# Antibody Fv variants against UPF0235 protein C3F10_08020

An arginine set in a loop just after a proline stands out in this site on the bacterial UPF0235 protein C3F10_08020. The surface it belongs to mixes further basic side chains with small residues such as alanine, serine and threonine.

Target sequence: MARLSVRVTPRASRDSVEGFDADGTLRVRVTAAPADGAANAAVTKLLARTLDLPGRDIVLVSGATARQKVFEIPVELAEARTRVDAHRNR

Starting Fv: VH: QVQLVQSGAEVKKPGASVKVSCKAFGYTFTNYMMHWVRQAPGQGLEWVGWIFPVNGETNYAQKFQGRVTMTRDTSISTAYMELSRLRSDDTAVYYCAREGLEASGLDIWGQGTMVTVSS VL: DIQMTQSPSSVSASVGDRVTIACRASESIDLDLNWYQQRPGKAPQLLIYAASYLQSGVPSRFSGSGSGTDFTLTINSLQPEDFATYYCQQGYQYPETFGGGTKLEIK

Modelled complex:
Amino acid sequence: MARLSVRVTPRASRDSVEGFDADGTLRVRVTAAPADGAANAAVTKLLARTLDLPGRDIVLVSGATARQKVFEIPVELAEARTRVDAHRNR
Amino acid sequence: QVQLVQSGAEVKKPGASVKVSCKAFGYTFTNYMMHWVRQAPGQGLEWVGWIFPVNGETNYAQKFQGRVTMTRDTSISTAYMELSRLRSDDTAVYYCAREGLEASGLDIWGQGTMVTVSS
Amino acid sequence: DIQMTQSPSSVSASVGDRVTIACRASESIDLDLNWYQQRPGKAPQLLIYAASYLQSGVPSRFSGSGSGTDFTLTINSLQPEDFATYYCQQGYQYPETFGGGTKLEIK
């Protein structure tokens, strides 16, 4: 299990994965509002698609009410980065 | 009542350091990111960086990298910003501001701390 | 860095007037645009977030619009307490940046 730092923008125009910033945080955008966990659910779904992982294996461990979040994922960060890059190049 | 209360004004000489505190009231300190923003006299707002109190993660504007350190003490719900090797152009009001639940909005601001750097 | 350009830098208006303030980003920031009001000697206060959403407690005479690079704050029927400086701010990428401000003065 690796820990993936994610910066989430809710209420965005579209769901998208924007790539990693210089400190290793993955920037993610979702259309969902932050209310009632909708943004967290949308981010989990988007990460599952982008990383080609089952949604149940992507676990929010920090930042439920903040734009800066940490998820546990079942791949190493180097592999996650490769999958994000491949997804963004499509 | 949700509020942020900052430490008092400081007068410093060039080359010194300053540490500003920001105590949170009325909300769960560790759930919200804390930003620092400064404003030189008669000028606009400039972002310094943020700290996430739950884990101590920080992000600093490149301009301040190497001179700023943001820390927190979760036991007293207090964030700190220390700026070293002060210059006269660091003279400004320094604000702490909480990032709300909504996208990128800074919804609660401290009253500001004036830092004056002069010889 | 994303530069935020506000116009005009100042505007004179009377109570009851409608005022618009423009904010332009040097590259797309999608909807990640916030507006703040700063009265003299006070901390800024959040007015609008995500380009168009009104912060709790802000009067409905304030509204925001735009996306991408071009954004507008509109104040309908100005009140005496609205004479202040207004700032836009992008949260799209680091460093977060503010516009230069628009000072709204009594005519």

Binder residues are labelled heavy or light and numbered sequentially along each chain; unlabelled residues belong to the target. All structures here are predicted, and every binding outcome is computed from their interfaces rather than measured. Each round makes one or more swaps in the parent, the best design so far.

Round 1. With light D32I in place, the binder is predicted to underperform the parent. Neither design settles into a reliable pose, so contacts cannot explain the result. Removing an acid from CDR-L1 may be a poor match for so basic a site. Light D32 stays.

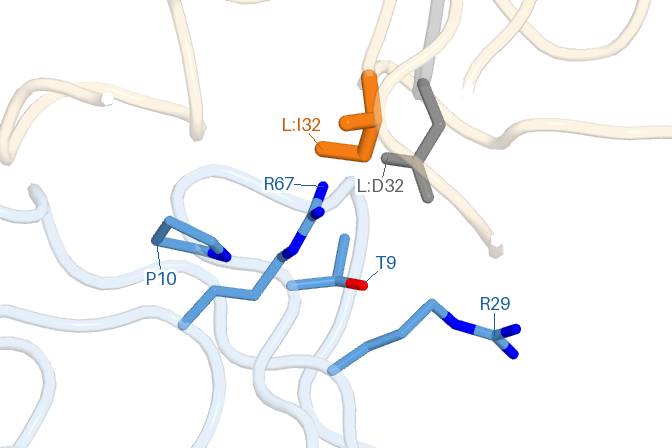
Light D32I with target T9, P10, R29 and R67; close-ups show the old side chain in gray, the new one in orange and target residues in blue. Here and below, any dashes link polar atoms that lie close in one sampled model; some don't hold up in repeat predictions, and the text doesn't count them.

Round 2. Following heavy A103G, the binder is expected to hold the target far more tightly. The parent has no dependable pose, whereas the variant docks with this CDR-H3 glycine just grazing R67. Since glycine contributes so little contact itself, the gain probably comes from removing an obstructing methyl group or allowing a backbone shape that alanine disfavors. This variant becomes the parent.

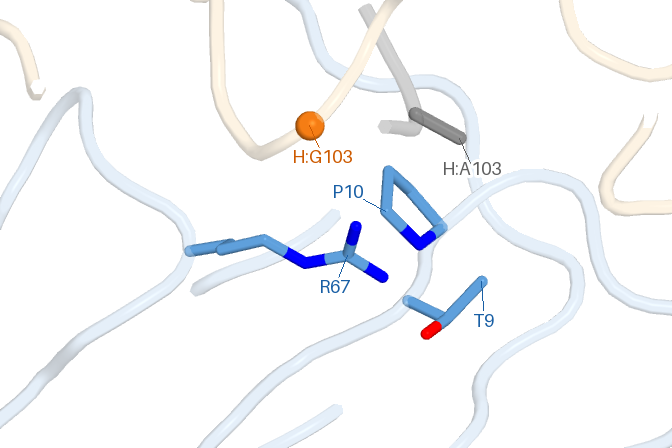
Heavy A103G with target T9, P10 and R67.

Round 3. The model suggests that light Y53E leaves affinity far lower than before. In the parent, this CDR-L2 tyrosine lies against R11 and hydrogen-bonds to it; with glutamate, the complex cannot be placed reliably. An opposite charge is apparently no substitute for a broad ring along the arginine. Tyrosine is kept.

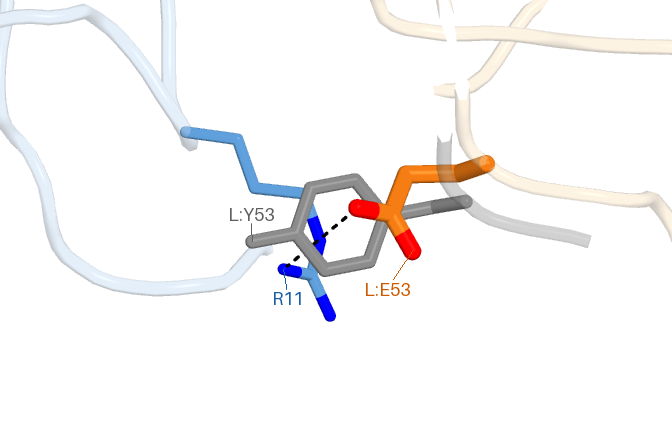
Light Y53E with target R11.

Round 4. For light A50D, predicted binding deteriorates relative to the parent. The CDR-L2 alanine rests against R11, while aspartate only brushes P10 and R11. Heavy N59 gains a hydrogen bond to D23 and light E96 a salt bridge to R67, but heavy E102 loses its packing against K69, as does light L31 against A12. The aspartate forms no salt bridge with R11, so it may pay for shedding water without compensation. The swap is dropped.

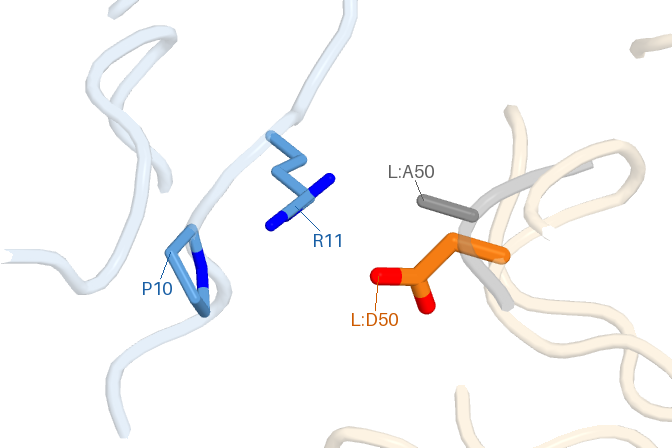
Light A50D with target P10 and R11.

Round 5. Heavy G100Y gives what is predicted to be a far poorer binder than the parent. This CDR-H3 glycine makes only glancing contact with T65, and the tyrosine variant has no trustworthy pose. The loop likely lacks room for a ring or depends on glycine's backbone freedom. The parent stands.

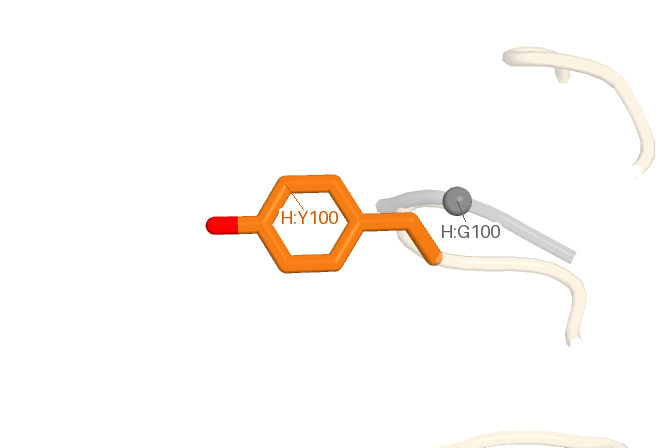
Heavy G100Y, with no target residue near enough to be drawn.

Round 6. With heavy S104L in place, the binder roughly matches the parent in predicted binding. Serine at this CDR-H3 position skims P34, whereas leucine fits against P10, R11 and P34. The wider contact brings no clear benefit, perhaps because accommodating the larger side chain costs as much as it returns. Serine is carried forward.

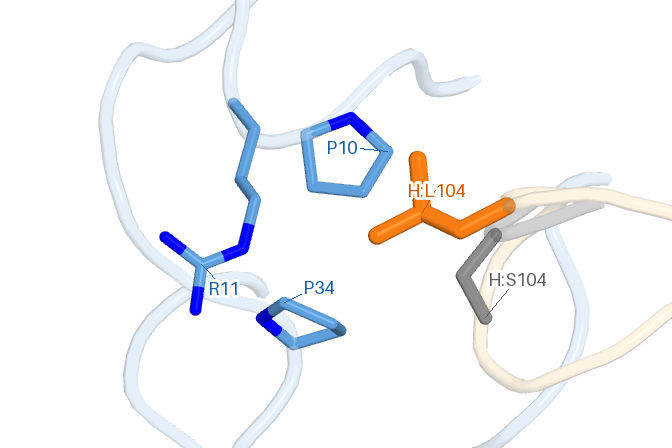
Heavy S104L with target P10, R11 and P34.

Round 7. Following heavy V54E and heavy E102D together, the binder is expected to bind more tightly. In CDR-H2, valine has no steady partner, while glutamate hydrogen-bonds to S62 and the G63 backbone. In CDR-H3, the shorter acid keeps the K69 salt bridge, the backbone hydrogen bond with T65 and the contact with P34, but trades packing against P10, T65, A66 and K69 for A39. Elsewhere, heavy S104 settles against P34, light D32 leaves its R29 salt bridge for T9, and light Y92 loses its backbone bond to R27. Either the new polar bonds or a neater loop fit could account for the gain; this round cannot separate them. Both swaps enter the parent.

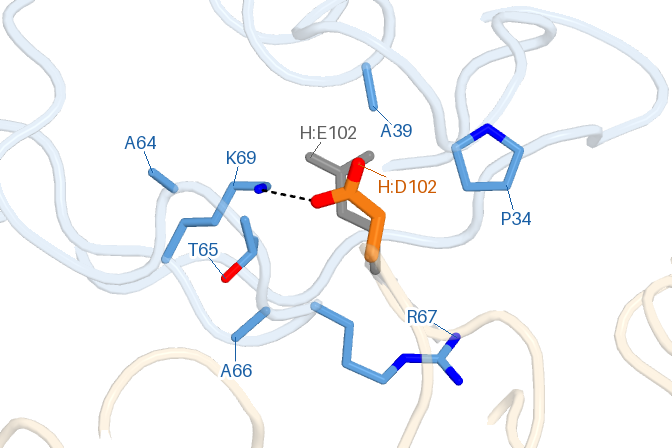
Heavy E102D with target residues including P34, A39, T65 and K69.

Round 8. The model suggests that heavy G103Y lowers affinity sharply. The glycine sits at the edge of contact with P10 and R67, and tyrosine leaves the binding mode unresolved. Alanine also lacks a reliable pose, which suggests that this position has little tolerance for a side chain. Glycine remains.

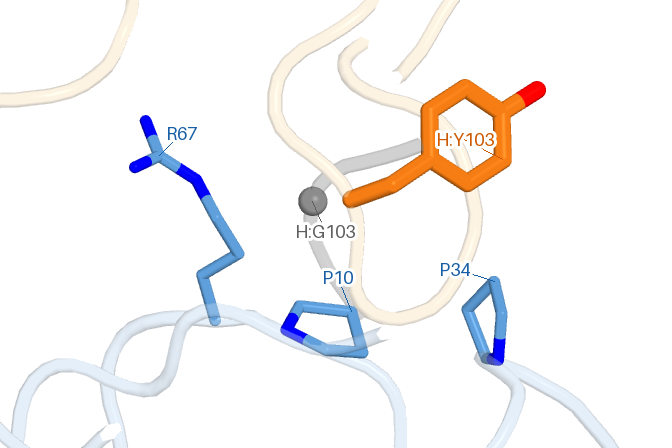
Heavy G103Y with target P10, P34 and R67.

Round 9. For heavy M33Y, computed binding falls far below the parent's. Both side chains reach from CDR-H1 to A66 and Q68. With tyrosine, however, heavy W50 loses Q68 and heavy F52 loses G63 and A66. New hydrogen bonds, from heavy E99 to the R67 backbone and from the light Y92 backbone to R27, do not offset this. The rigid ring plausibly displaces aromatic neighbors that flexible methionine accommodates. Methionine stays.

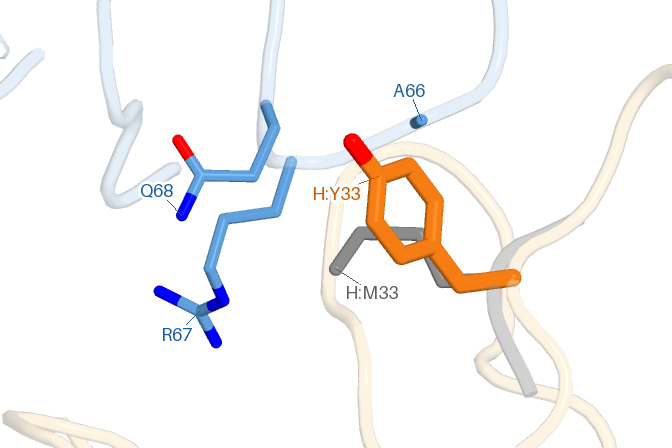
Heavy M33Y with target A66, R67 and Q68.

Round 10. Heavy L101V with light L31F gives a binder modelled as about on par with the parent. The CDR-H3 valine keeps T65 but exchanges P34 for A35, and the CDR-L1 phenylalanine meets R11 instead of A12 and S13. Light A50 and light S52 gain hydrogen bonds to R11, and light A50 reaches P34. Meanwhile, light D30 loses its bonds to S13 and heavy D102 loses P34. Gains and losses seem to cancel, though neither swap is tested alone. Neither is kept.

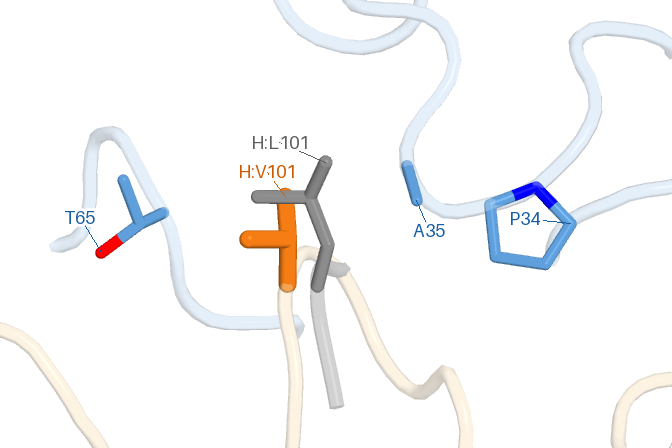
Heavy L101V with target P34, A35 and T65.

Round 11. With light D32H in place, the binder is predicted to trail the parent by a wide margin. Aspartate hydrogen-bonds to T9 and forms a salt bridge with R67; histidine merely leans on T9. Light E96 picks up a bridge to R67, but light Y49 lets go of R11 and light Y92 of R29. Together with the isoleucine result, this points to a need for a small acid here. The parent is unchanged.

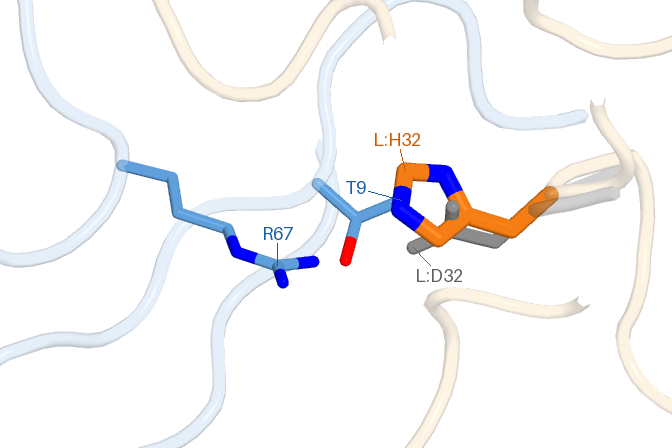
Light D32H with target T9 and R67.

Round 12. Following heavy D102R, the binder is expected to bind far less tightly. Aspartate nestles against P34 and A39, pairs with K69 and shares a backbone hydrogen bond with T65. The arginine variant finds no convincing pose, probably because a long, positive side chain both crowds this spot and repels K69. Aspartate is retained.

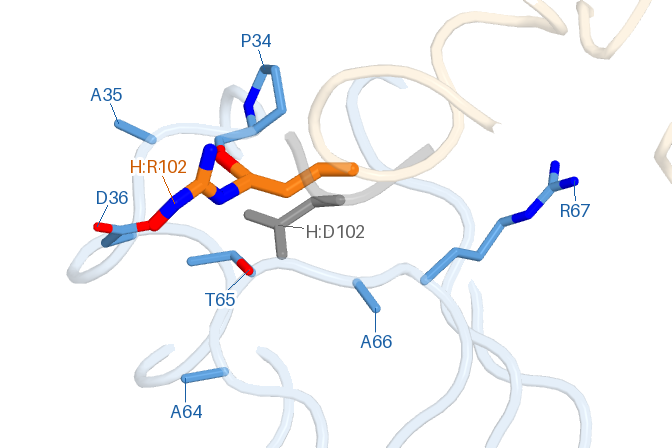
Heavy D102R with target residues including P34, D36, T65 and R67.

Round 13. The model suggests that light Y53E, made this time in the current parent, leaves affinity lower than before. Glutamate stays against R11 and replaces tyrosine's hydrogen bond with a salt bridge, but light Y49 loses both its hydrogen bond and its packing with that arginine. The tyrosines may hold R11 jointly, in an arrangement worth more than the charge pair. The swap is set aside.

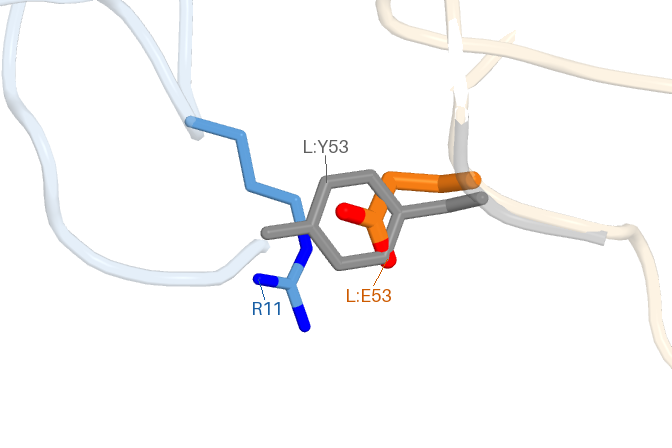
Light Y53E with target R11.

Round 14. For light D30P, predicted binding deteriorates greatly. This CDR-L1 aspartate hydrogen-bonds to the side chain and backbone of S13 and forms a salt bridge with R29. Proline still touches R29 but offers none of that polar chemistry, and it may also reshape the loop. Light Y53 loses its hydrogen bond to R11, and light Y92 its contact with R29. Light D30 stays.

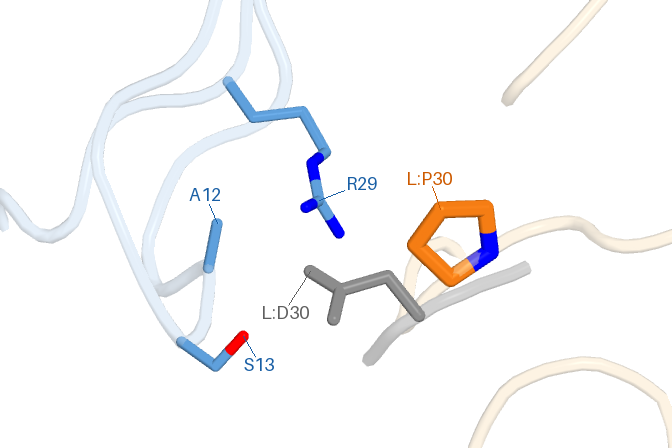
Light D30P with target A12, S13 and R29.

Round 15. Heavy S104T gives what is predicted to be a better binder than the parent. Both residues lie against P34, so the visible differences are elsewhere. Heavy Y32 meets T65, light D32 returns from T9 to a salt bridge with R29, and the light Y92 backbone bonds to R27, while heavy E54 loses its bond to G63. Threonine's branched side chain may steady CDR-H3 and adjust how the Fv sits, in a way the longer leucine does not. This variant becomes the parent.

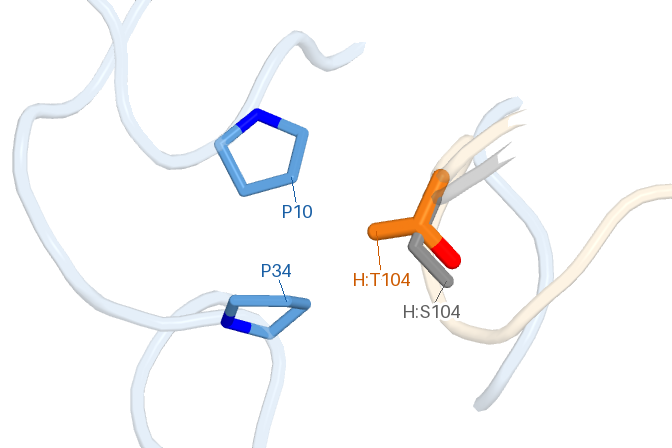
Heavy S104T with target P10 and P34.

Round 16. With heavy D102E in place, the binder is computed to fall far short of the parent. Glutamate preserves the K69 salt bridge and the T65 backbone bond but rests on T65 instead of A39. Heavy Y32 loses T65, heavy L101 loses P34 and light L31 loses S13, although heavy E54, heavy N55 and heavy N59 gain hydrogen bonds. The extra methylene seems to disturb the surrounding fit. This isolates one swap from round 7 and favors aspartate in the present parent, leaving the separate value of heavy V54E unknown. Aspartate stays.

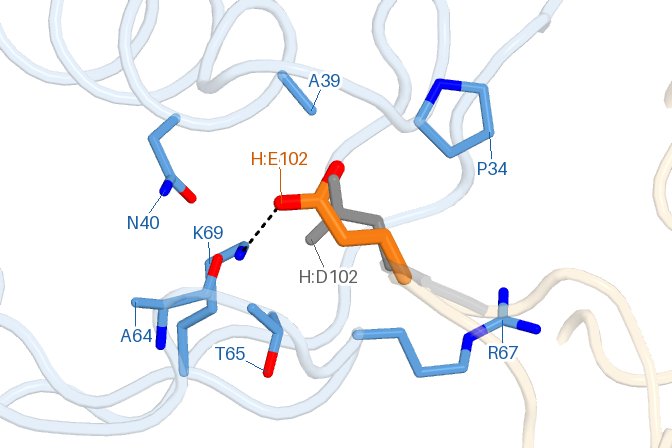
Heavy D102E with target residues including P34, A39, T65 and K69.

Round 17. Following light Y53K, the binder is expected to hold the target much more weakly. Lysine lies along R11 as tyrosine does, but brings a like charge close to it. Light Y49 loses R11 and heavy D102 loses A39, despite new polar links from light G91 and light E96 to R67 and from heavy E54 to G63. Repulsion probably contributes, but glutamate also fares poorly here, so losing the ring is the likelier common cause. The swap is dropped.

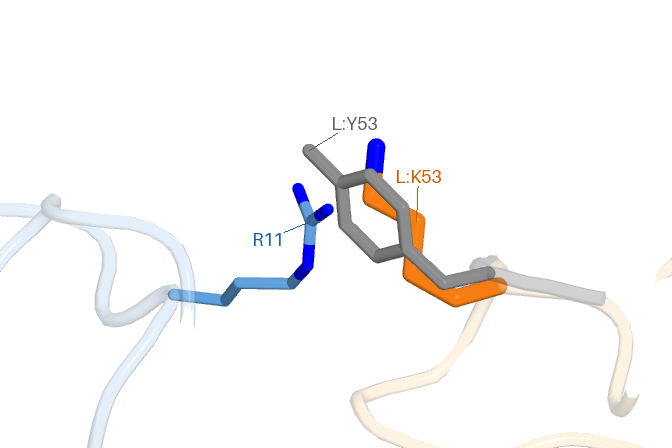
Light Y53K with target R11.

The best design overall is the parent from round 15, carrying heavy V54E, heavy E102D, heavy A103G and heavy S104T with an unchanged light chain. It has a confidently modelled interface and is predicted to bind far better than the start.

Final Fv: VH: QVQLVQSGAEVKKPGASVKVSCKAFGYTFTNYMMHWVRQAPGQGLEWVGWIFPENGETNYAQKFQGRVTMTRDTSISTAYMELSRLRSDDTAVYYCAREGLDGTGLDIWGQGTMVTVSS VL: DIQMTQSPSSVSASVGDRVTIACRASESIDLDLNWYQQRPGKAPQLLIYAASYLQSGVPSRFSGSGSGTDFTLTINSLQPEDFATYYCQQGYQYPETFGGGTKLEIK

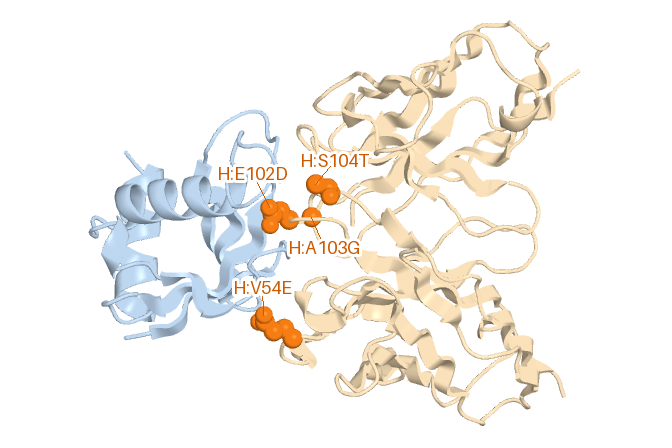
The whole final complex, with the target in pale blue, the binder in pale orange and side chains that differ from the start as orange spheres.

For this target, the predictions favor a compact CDR-H3 against P34 and the stretch from T65 to K69. That means glycine at heavy 100 and heavy 103, aspartate at heavy 102 to pair with K69, and threonine at heavy 104 beside P34. Heavy E99 bridges to R67, though no round varies it. Nearby, a flexible methionine at heavy 33 appears to let heavy W50 and heavy F52 cover Q68, A66 and G63, while heavy E54 bonds to S62.

On the light chain, the predictions favor aspartate at light 30 for S13 and R29, and at light 32 for a neighboring arginine. R11 is better served by uncharged partners: tyrosine at light 53 and alanine at light 50, alongside the framework residue light Y49. CDR-L3 adds hydrogen bonds to R7 and R27 that remain untested. The models argue against bulk at the CDR-H3 glycines, tyrosine at heavy 33, a longer or positive side chain at heavy 102, removal of the CDR-L1 acids, and new charges of either sign beside R11.